Client: Which surface does this minibinder cover on its target, an SRPBCC domain-containing protein from Corynebacterium?

Target: MGDISFTYVSFIFGVGPERVFEALTTPSDIEVYMLGTGPSSSWGTGDTVLWKSDAAGEFEDLGQKVTGVVPGEYVEYTWHPIQPMHRPLFSSDEDFEAALSERTTVRWSMEPFEDDGMAGTVLRLRHSGFDSPDSVMLQGVGDGWAFFVSSLKSYLERQA

Starting binder: MREYFEEEKEVAFPKEFLELIEEKGEEEAVEELAYFFLKRGYDVAYIQLKNGIPTLKVARLRR

The predicted pose of the binder on its target:
């Protein structure tokens, strides 16, 4: 497992961490802010995380597992590795074969904040375990996480 | 520019951001600067590498 990671931060105003955790783990919420894509799991440590990559597609078992969960504080699961179908994203067989061994982990964490009459939740998304800054998986998820974090914030703030 | 964001920008002072990372670490550095921008209507703050250099980005969804 590599040691490269990246963090996305948002502040979700007027919403507590328990509601943020609920939105991260509840199918009816996820479907809205991830536009019909995203995870499905029983959310116990060791449970399978299924992933739906296309709103018109199906949940798939790509080998993802919950690695830790504390309601209202964090949820963590493994990310799916590079798959054989991803070969066209690589310029050589050697680069592709090296990428097959990369294992990464996603951790969503939340904590309350209060400052100057404003209150809510600090949301942090950390995607870790990349082997290098040039990882194809890293480049593939980059702005996509920025969208999902922003969509989650917007969704929750509209409800509050 | 990504099609789903109304605005994305890079924070213009990379030397000061790198110094903050050295002082407080990446996560705290991003969080400190994020609060300023998110109070002003941005949705997310994060790091991208630009020529190998950590660069703070902020973004706001198209409304």
């Amino acid at each position: 497992m590599g040691d490269i990671s990246f963090t996305y931060v948002s502040f979700i105003f007027g919403v507590g961490p328990e509601r943020v955790f609920e939105a991260l783990t509840t199918p009816s919420d996820i479907e809205v802010y991830m536009l019909g894509t995203g995870p499905s799991s029983s959310w116990g440590t060791g449970d399978t995380v299924l992933w739906k990559s296309d709103a018109a597609g199906e949940f798939e078992d790509l080998g993802q597992k919950v690695t830790g969960v504390v309601p209202g504080e964090y949820v963590e699961y493994t990310w799916h590795p590079i798959q054989p179908m991803h070969r066209p994203l690589f310029s050589s067989d050697e680069d592709f074969e090296a990428a097959l061994s990369e294992r990464t982990t996603v951790r969503w964490s939340m904590e309350p904040f209060e400052d100057d009459g404003m209150a809510g939740t600090v949301l942090r998304l950390r995607h870790s375990g990349f082997d290098s800054p040039d990882s194809v998986m890293l480049q593939g998820v980059g702005d996509g996480w920025a969208f999902f974090v922003s969509s989650l914030k917007s969704y929750l703030e509209r409800q509050a | 520019m990504r099609e789903y964001f109304e605005e994305e920008k890079e924070v213009a002072f990379p030397k000061e951001f790198l110094e903050l990372i050295e002082e407080k670490g990446e996560e705290e550095a991003v969080e400190e600067l994020a609060y300023f921008f998110l109070k002003r209507g941005y949705d997310v703050a994060y790091i991208q590498l630009k020529n190998g250099i950590p660069t703070l980005k902020v973004a706001r969804l198209r409304r």

Consultant: It covers the target's first strand, around Phe6 to Phe11, the neighbouring sheet, and a helix carrying Asp143 and Phe147. Every structure and binding verdict here comes from computation, not experiment. Each round is compared with the template, the best design so far.

Client: What do E26M and E31Y do in the binder's second helix?

Consultant: They are predicted to impair binding. Glu26 only grazes the target, and methionine finds no lasting contact. Tyr31 still rests on the target's Phe11 and Val122 but lacks glutamate's salt bridge to Arg124, a possible cause.

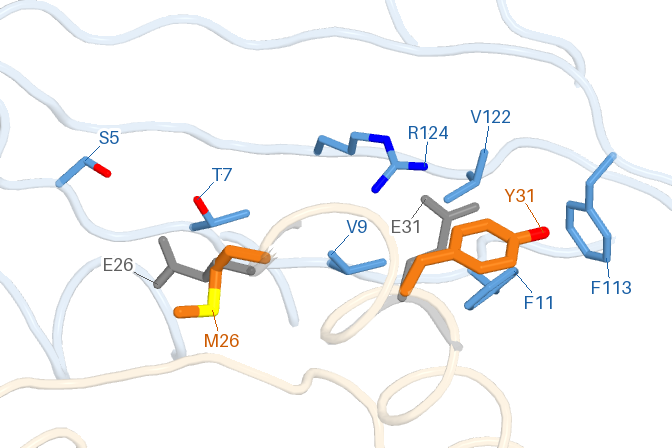
E31Y and E26M near the target's Thr7, Phe11 and Arg124, with old side chains gray, new ones orange and target residues blue. Each close-up shows one of several predicted models, with close polar atoms joined by dashes; the text counts only contacts that most of the models share.

Client: And A45Y with Q48N, in the binder's second strand?

Consultant: The predicted effect is strongly negative. Ala45's backbone hydrogen bond to the target's Val9 disappears, as does Gln48's bond to Asp143, and the binder shifts. Tyrosine may be too bulky where the strands pair.

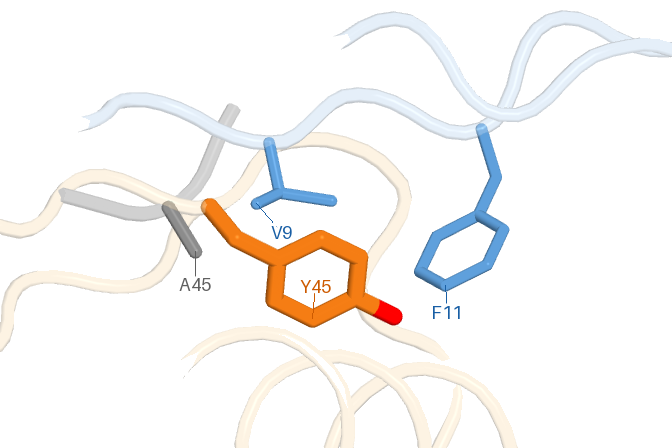
A45Y beside the target's Val9 and Phe11.

Client: How about I21V and I47T?

Consultant: These are predicted to improve binding, and become the template. Position 21, in the first helix, makes no regular target contact either way. Ile47 leans on the target's Phe6, whereas Thr47 hydrogen-bonds to Thr7's backbone through both backbone and side chain. That probably extends the strand pairing, though neither swap is tested alone.

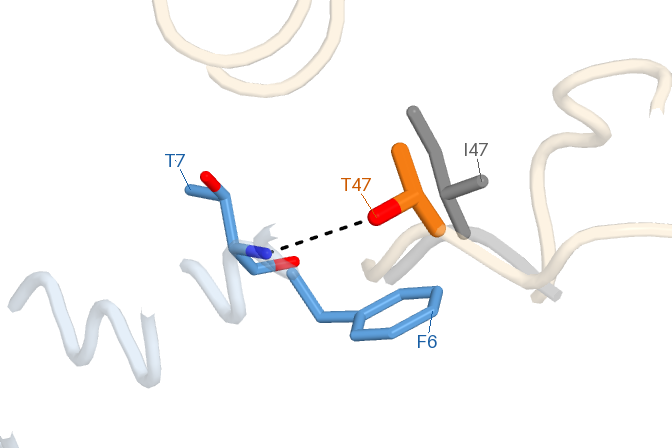
I47T beside the target's Phe6 and Thr7.

Client: What about E31D and D43L?

Consultant: Expect sharply reduced affinity, with no reliable placement of the binder. In the template, Glu31 reaches the target's Arg124, while Asp43, on the second strand, lies against Ser150 and Lys153. A shorter acid may fall short, and leucine cannot complement lysine's charge.

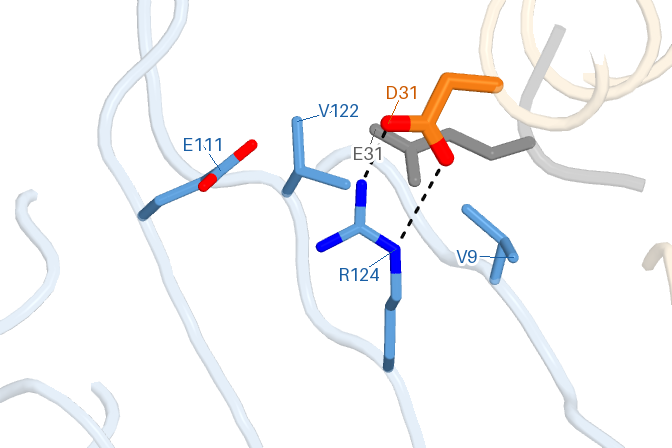
E31D near the target's Val9, Val122 and Arg124.

Client: And T47I, Q48H and L49V along that strand?

Consultant: They are predicted to impair binding severely. Ile47 gives up the bonds to the target's Thr7, His48 loses Asp143, and the shorter Val49 only brushes Phe6 and Pro133. The strand seems to loosen here.

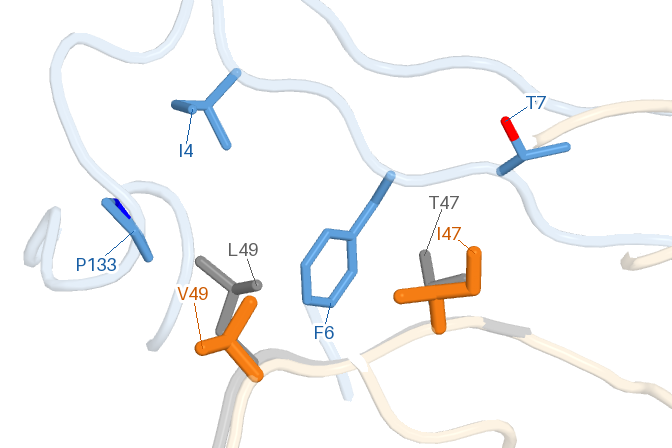
T47I and L49V near the target's Phe6, Thr7 and Pro133.

Client: What of E8D, Y35N and Q48L?

Consultant: The predicted effect is heavily negative, and the binder's position becomes uncertain. Asp8, in the first strand, keeps a charge like that of the target's nearby Asp143, and Leu48's side chain cannot hydrogen-bond to it. Asparagine is probably too small to replace helical Tyr35, which covers the target's Phe11, Phe113 and Met118 and bonds to Asp115.

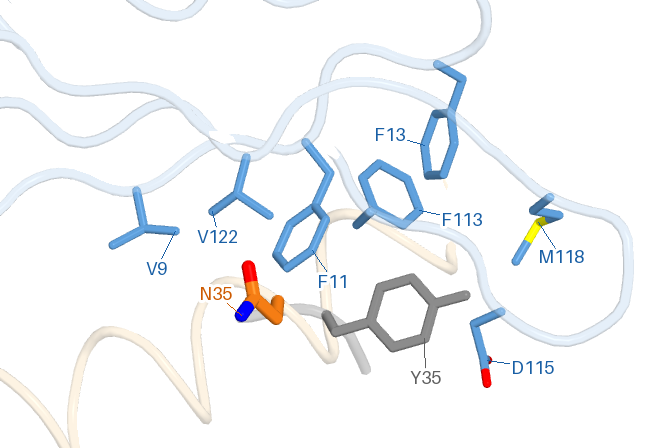
Y35N, overlaid on the earlier pose, near the target's Phe11, Phe113, Asp115 and Met118.

Client: What does L38V do alone?

Consultant: It is expected to enhance affinity, and joins the template. This second-helix position moves from the target's Ser10 and Phe11 to Phe11 and Phe13. The smaller side chain may let the helix settle, since the binder's Ala34 also gains Phe11, Glu26 bonds to Thr7, and Glu27 pairs with Arg126.

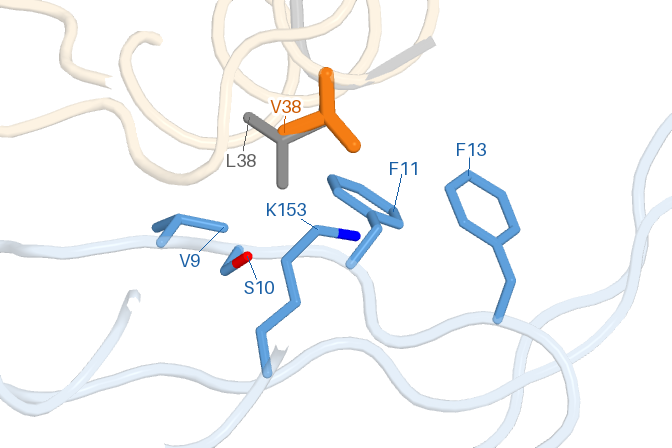
L38V near the target's Ser10, Phe11 and Phe13.

Client: And D43E with Y46K?

Consultant: A steep drop in affinity is expected, with no dependable binding arrangement. Glutamate lengthens the acid beside the target's Lys153. Lysine removes a second-strand ring that rests on the target's Tyr8 and Ala146 and bonds to Asp143. Either could be responsible.

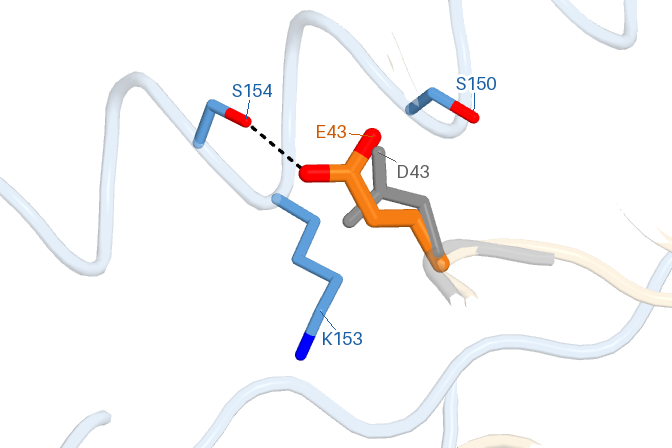
D43E near the target's Ser150, Lys153 and Ser154.

Client: How do E26P, Y35E and D43Y fare?

Consultant: They are predicted to impair binding greatly, leaving its geometry unresolved. Proline lacks the group that bonds Glu26 to the target's Thr7, Glu35 would put an acid near Asp115, and Tyr43 would bring uncharged bulk to Lys153.

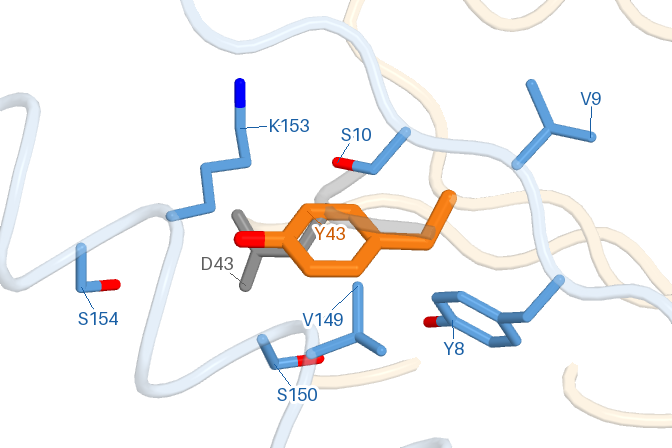
D43Y near the target's Ser10, Ser150 and Lys153.

Client: What about K39R in the second helix?

Consultant: Predicted binding is essentially unchanged, so the template keeps lysine. Both long, basic side chains lie against the target's Met118.

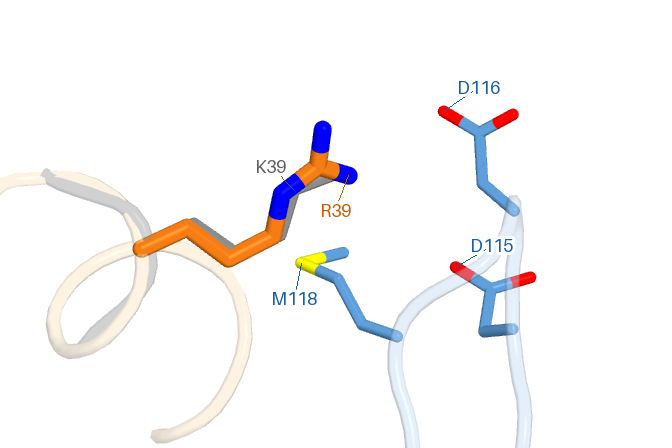
K39R near the target's Asp115, Asp116 and Met118.

Client: And Y35M with D43V?

Consultant: Their predicted effect is markedly negative. Met35 keeps the target's Phe11 but loses the hydrogen bond to Asp115. Val43 retains the backbone bond to Ser10 but offers Lys153 no charge. Greasy contact alone appears insufficient for this pair.

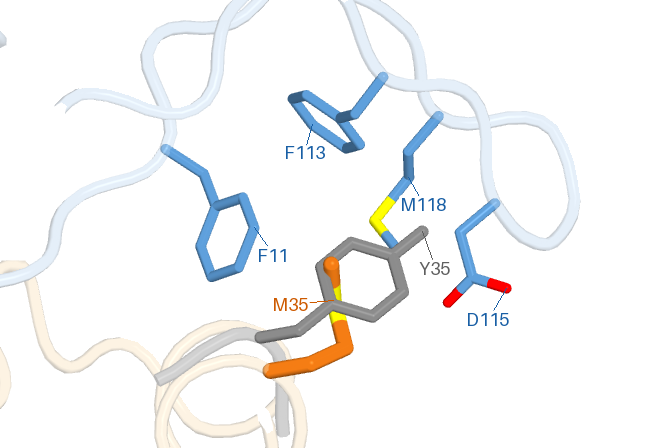
Y35M near the target's Phe11, Phe113 and Asp115.

Client: What happens with F5W, E27K and V38F?

Consultant: Affinity is expected to fall substantially. Trp5, in the opening loop, keeps the target's Ala146 and Phe147 and adds Ser150. Lys27 trades the Arg126 salt bridge for one with Glu111, but sits near like-charged Arg124. Phe38 reaches Lys153 and loses Phe13. The binder's Val30 leaves Thr7 and Val9, suggesting a displaced helix.

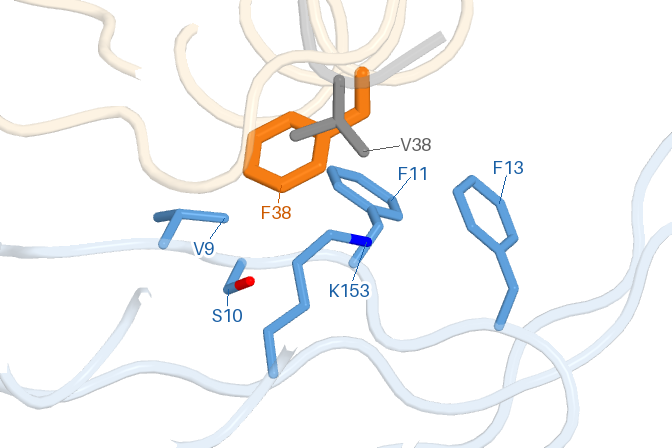
V38F near the target's Phe11, Phe13 and Lys153.

Client: And A45I alone?

Consultant: It is predicted to impair binding. The backbone bond to the target's Val9 survives, but the binder's Glu26 and Tyr46 lose their bonds to Thr7 and Asp143. As with tyrosine, extra bulk here may disturb the surrounding fit.

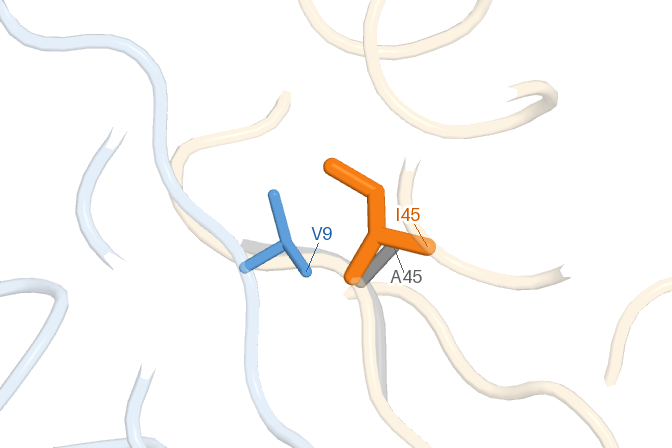
A45I beside the target's Val9.

Client: What about V38Q and D43E?

Consultant: The predicted effect is negative, and large. Polar Gln38 merely skims the target's Phe11 and Phe13. Glu43 gains a hydrogen bond to Ser154 but loses the backbone bond to Ser10, perhaps fraying the strand pairing.

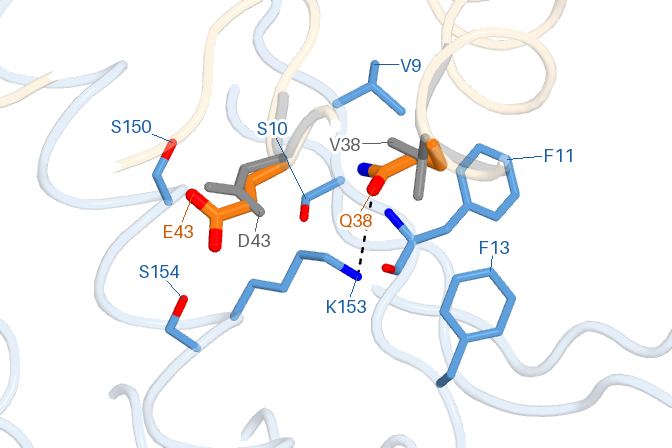
V38Q and D43E near the target's Ser10, Phe13 and Ser154.

Client: And Y46H with R63N?

Consultant: These are expected to reduce affinity. His46 keeps the target's Tyr8 but loses Ala146 and Asp143. At the binder's tail, Asn63 replaces a repulsion from the target's Arg158 with a hydrogen bond, which apparently does not compensate.

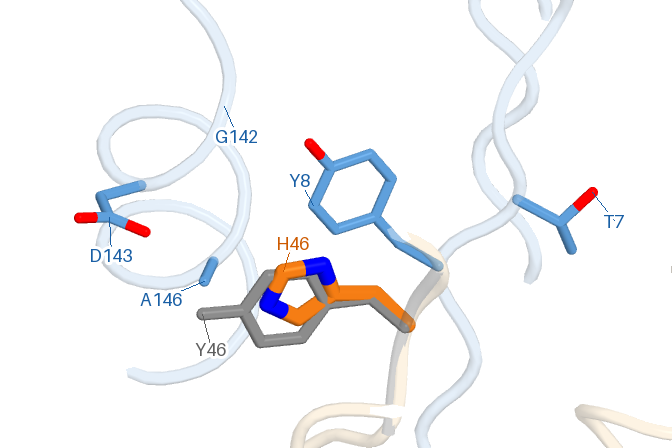
Y46H near the target's Tyr8, Asp143 and Ala146.

Client: How about R2E and V38F?

Consultant: Their predicted effect is negative. In the opening loop, Glu2 loses arginine's faint contact with the target's Asp143. Phe38 touches more of the target than valine, yet the binder's Ala34 comes off Val9 and Phe11, so the ring may prop the helix away.

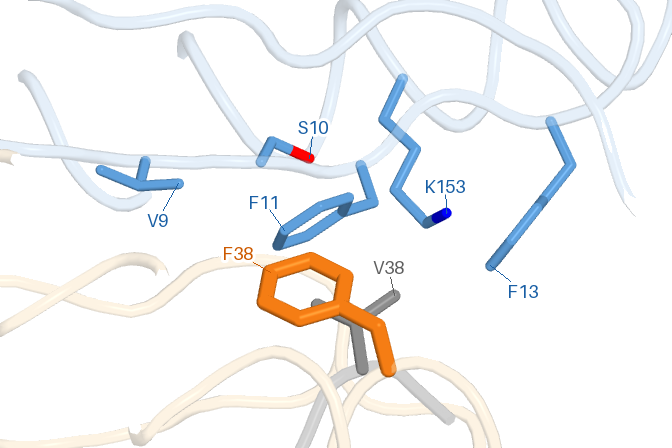
V38F near the target's Val9, Phe11 and Phe13.

Client: What do A12P, E31Q and K39R give?

Consultant: They are predicted to improve binding, and all enter the template. Loop position 12 stays off the target, and Arg39, neutral alone earlier, keeps the target's Met118. Gln31 preserves the contacts with Val9, Phe11 and Val122, and hydrogen-bonds to Arg124 in place of the salt bridge. Proline may stiffen the loop, but the contacts don't explain the gain.

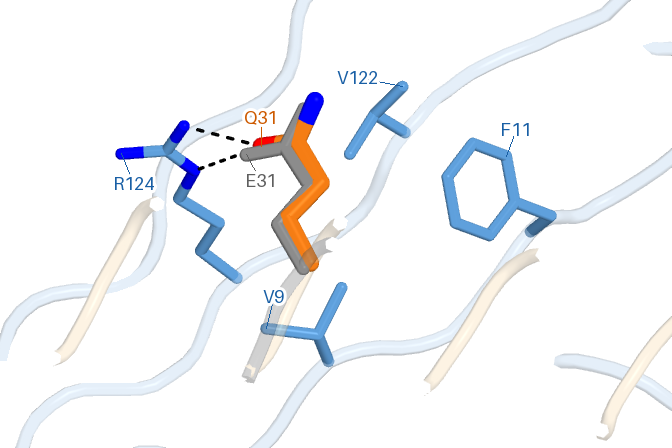
E31Q near the target's Val9, Phe11, Val122 and Arg124.

Client: And E27D, E28L and R63M?

Consultant: They are expected to reduce affinity considerably. Asp27 keeps the target's Arg126 and bonds to Thr7, but both it and its helix neighbour Leu28 forfeit salt bridges to Arg124, the likely cost. Met63 gives up only a glancing contact with Ser154.

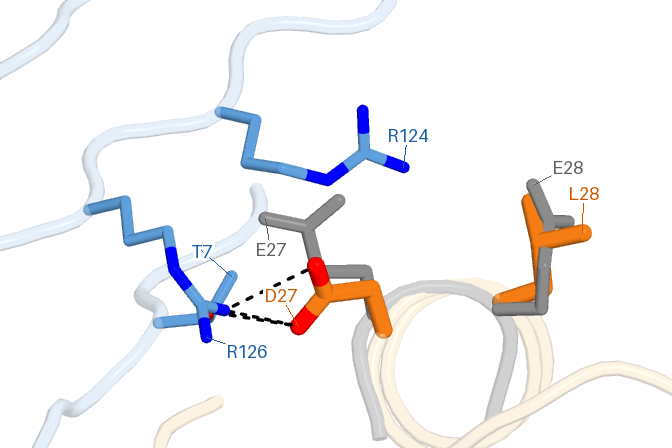
E27D and E28L near the target's Thr7, Arg124 and Arg126.

Client: What about Y4R, Y35K and L49V?

Consultant: The predicted effect is negative. Arg4, in the opening loop, loses tyrosine's contacts with the target's Leu35 and Phe147. Lys35 forms a salt bridge to Asp115 but leaves Met118, while Val49 keeps Phe6 and Pro133. Lost aromatic packing may outweigh the new charge pair.

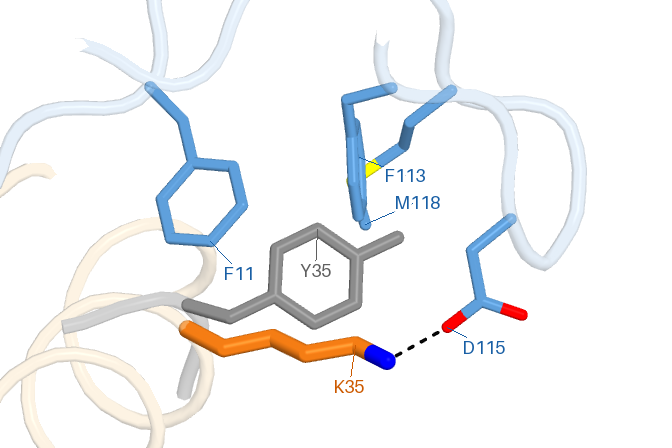
Y35K near the target's Phe11, Asp115 and Met118.

Client: Which design comes out best?

Consultant: The template carrying A12P, I21V, E31Q, L38V, K39R and I47T. Its interface is modelled with confidence, and it is predicted to bind far better than the start.

Final binder: MREYFEEEKEVPFPKEFLELVEEKGEEEAVQELAYFFVRRGYDVAYTQLKNGIPTLKVARLRR

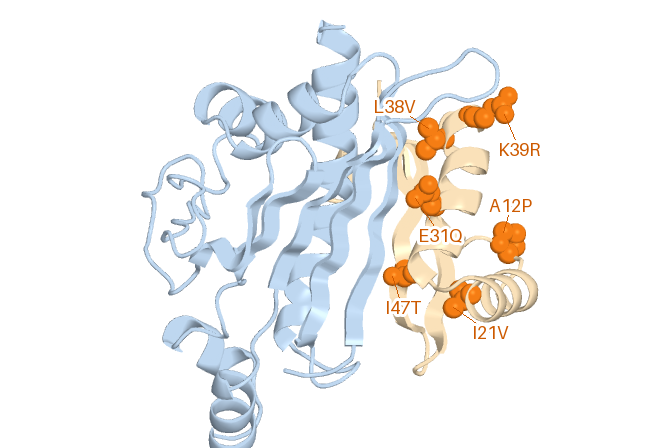
The final complex, with the target pale blue, the binder pale orange and side chains that differ from the start as orange spheres.

Client: So what does this target want?

Consultant: The predictions favor a binder strand paired with the target's first strand: Asp43 at Ser10, small Ala45 at Val9 and Thr47 at Thr7, with Tyr46 covering Tyr8 and Ala146.

On the binder's helix, they favor compact, hydrophobic Val38 by the target's Phe13, Tyr35 bridging Phe11 and Asp115, Gln31 reaching Arg124, and glutamates at 26 to 28 facing Arg124 and Arg126. The binder's aromatic Tyr4 and Phe5 cover the target's Phe147.

They disfavor bulk at binder positions 38 and 45, replacing Asp43 or the interface tyrosines, and stripping acids from the arginine patch. Only L38V, A45I and K39R are tested alone, so the other preferences are inferred from combined swaps.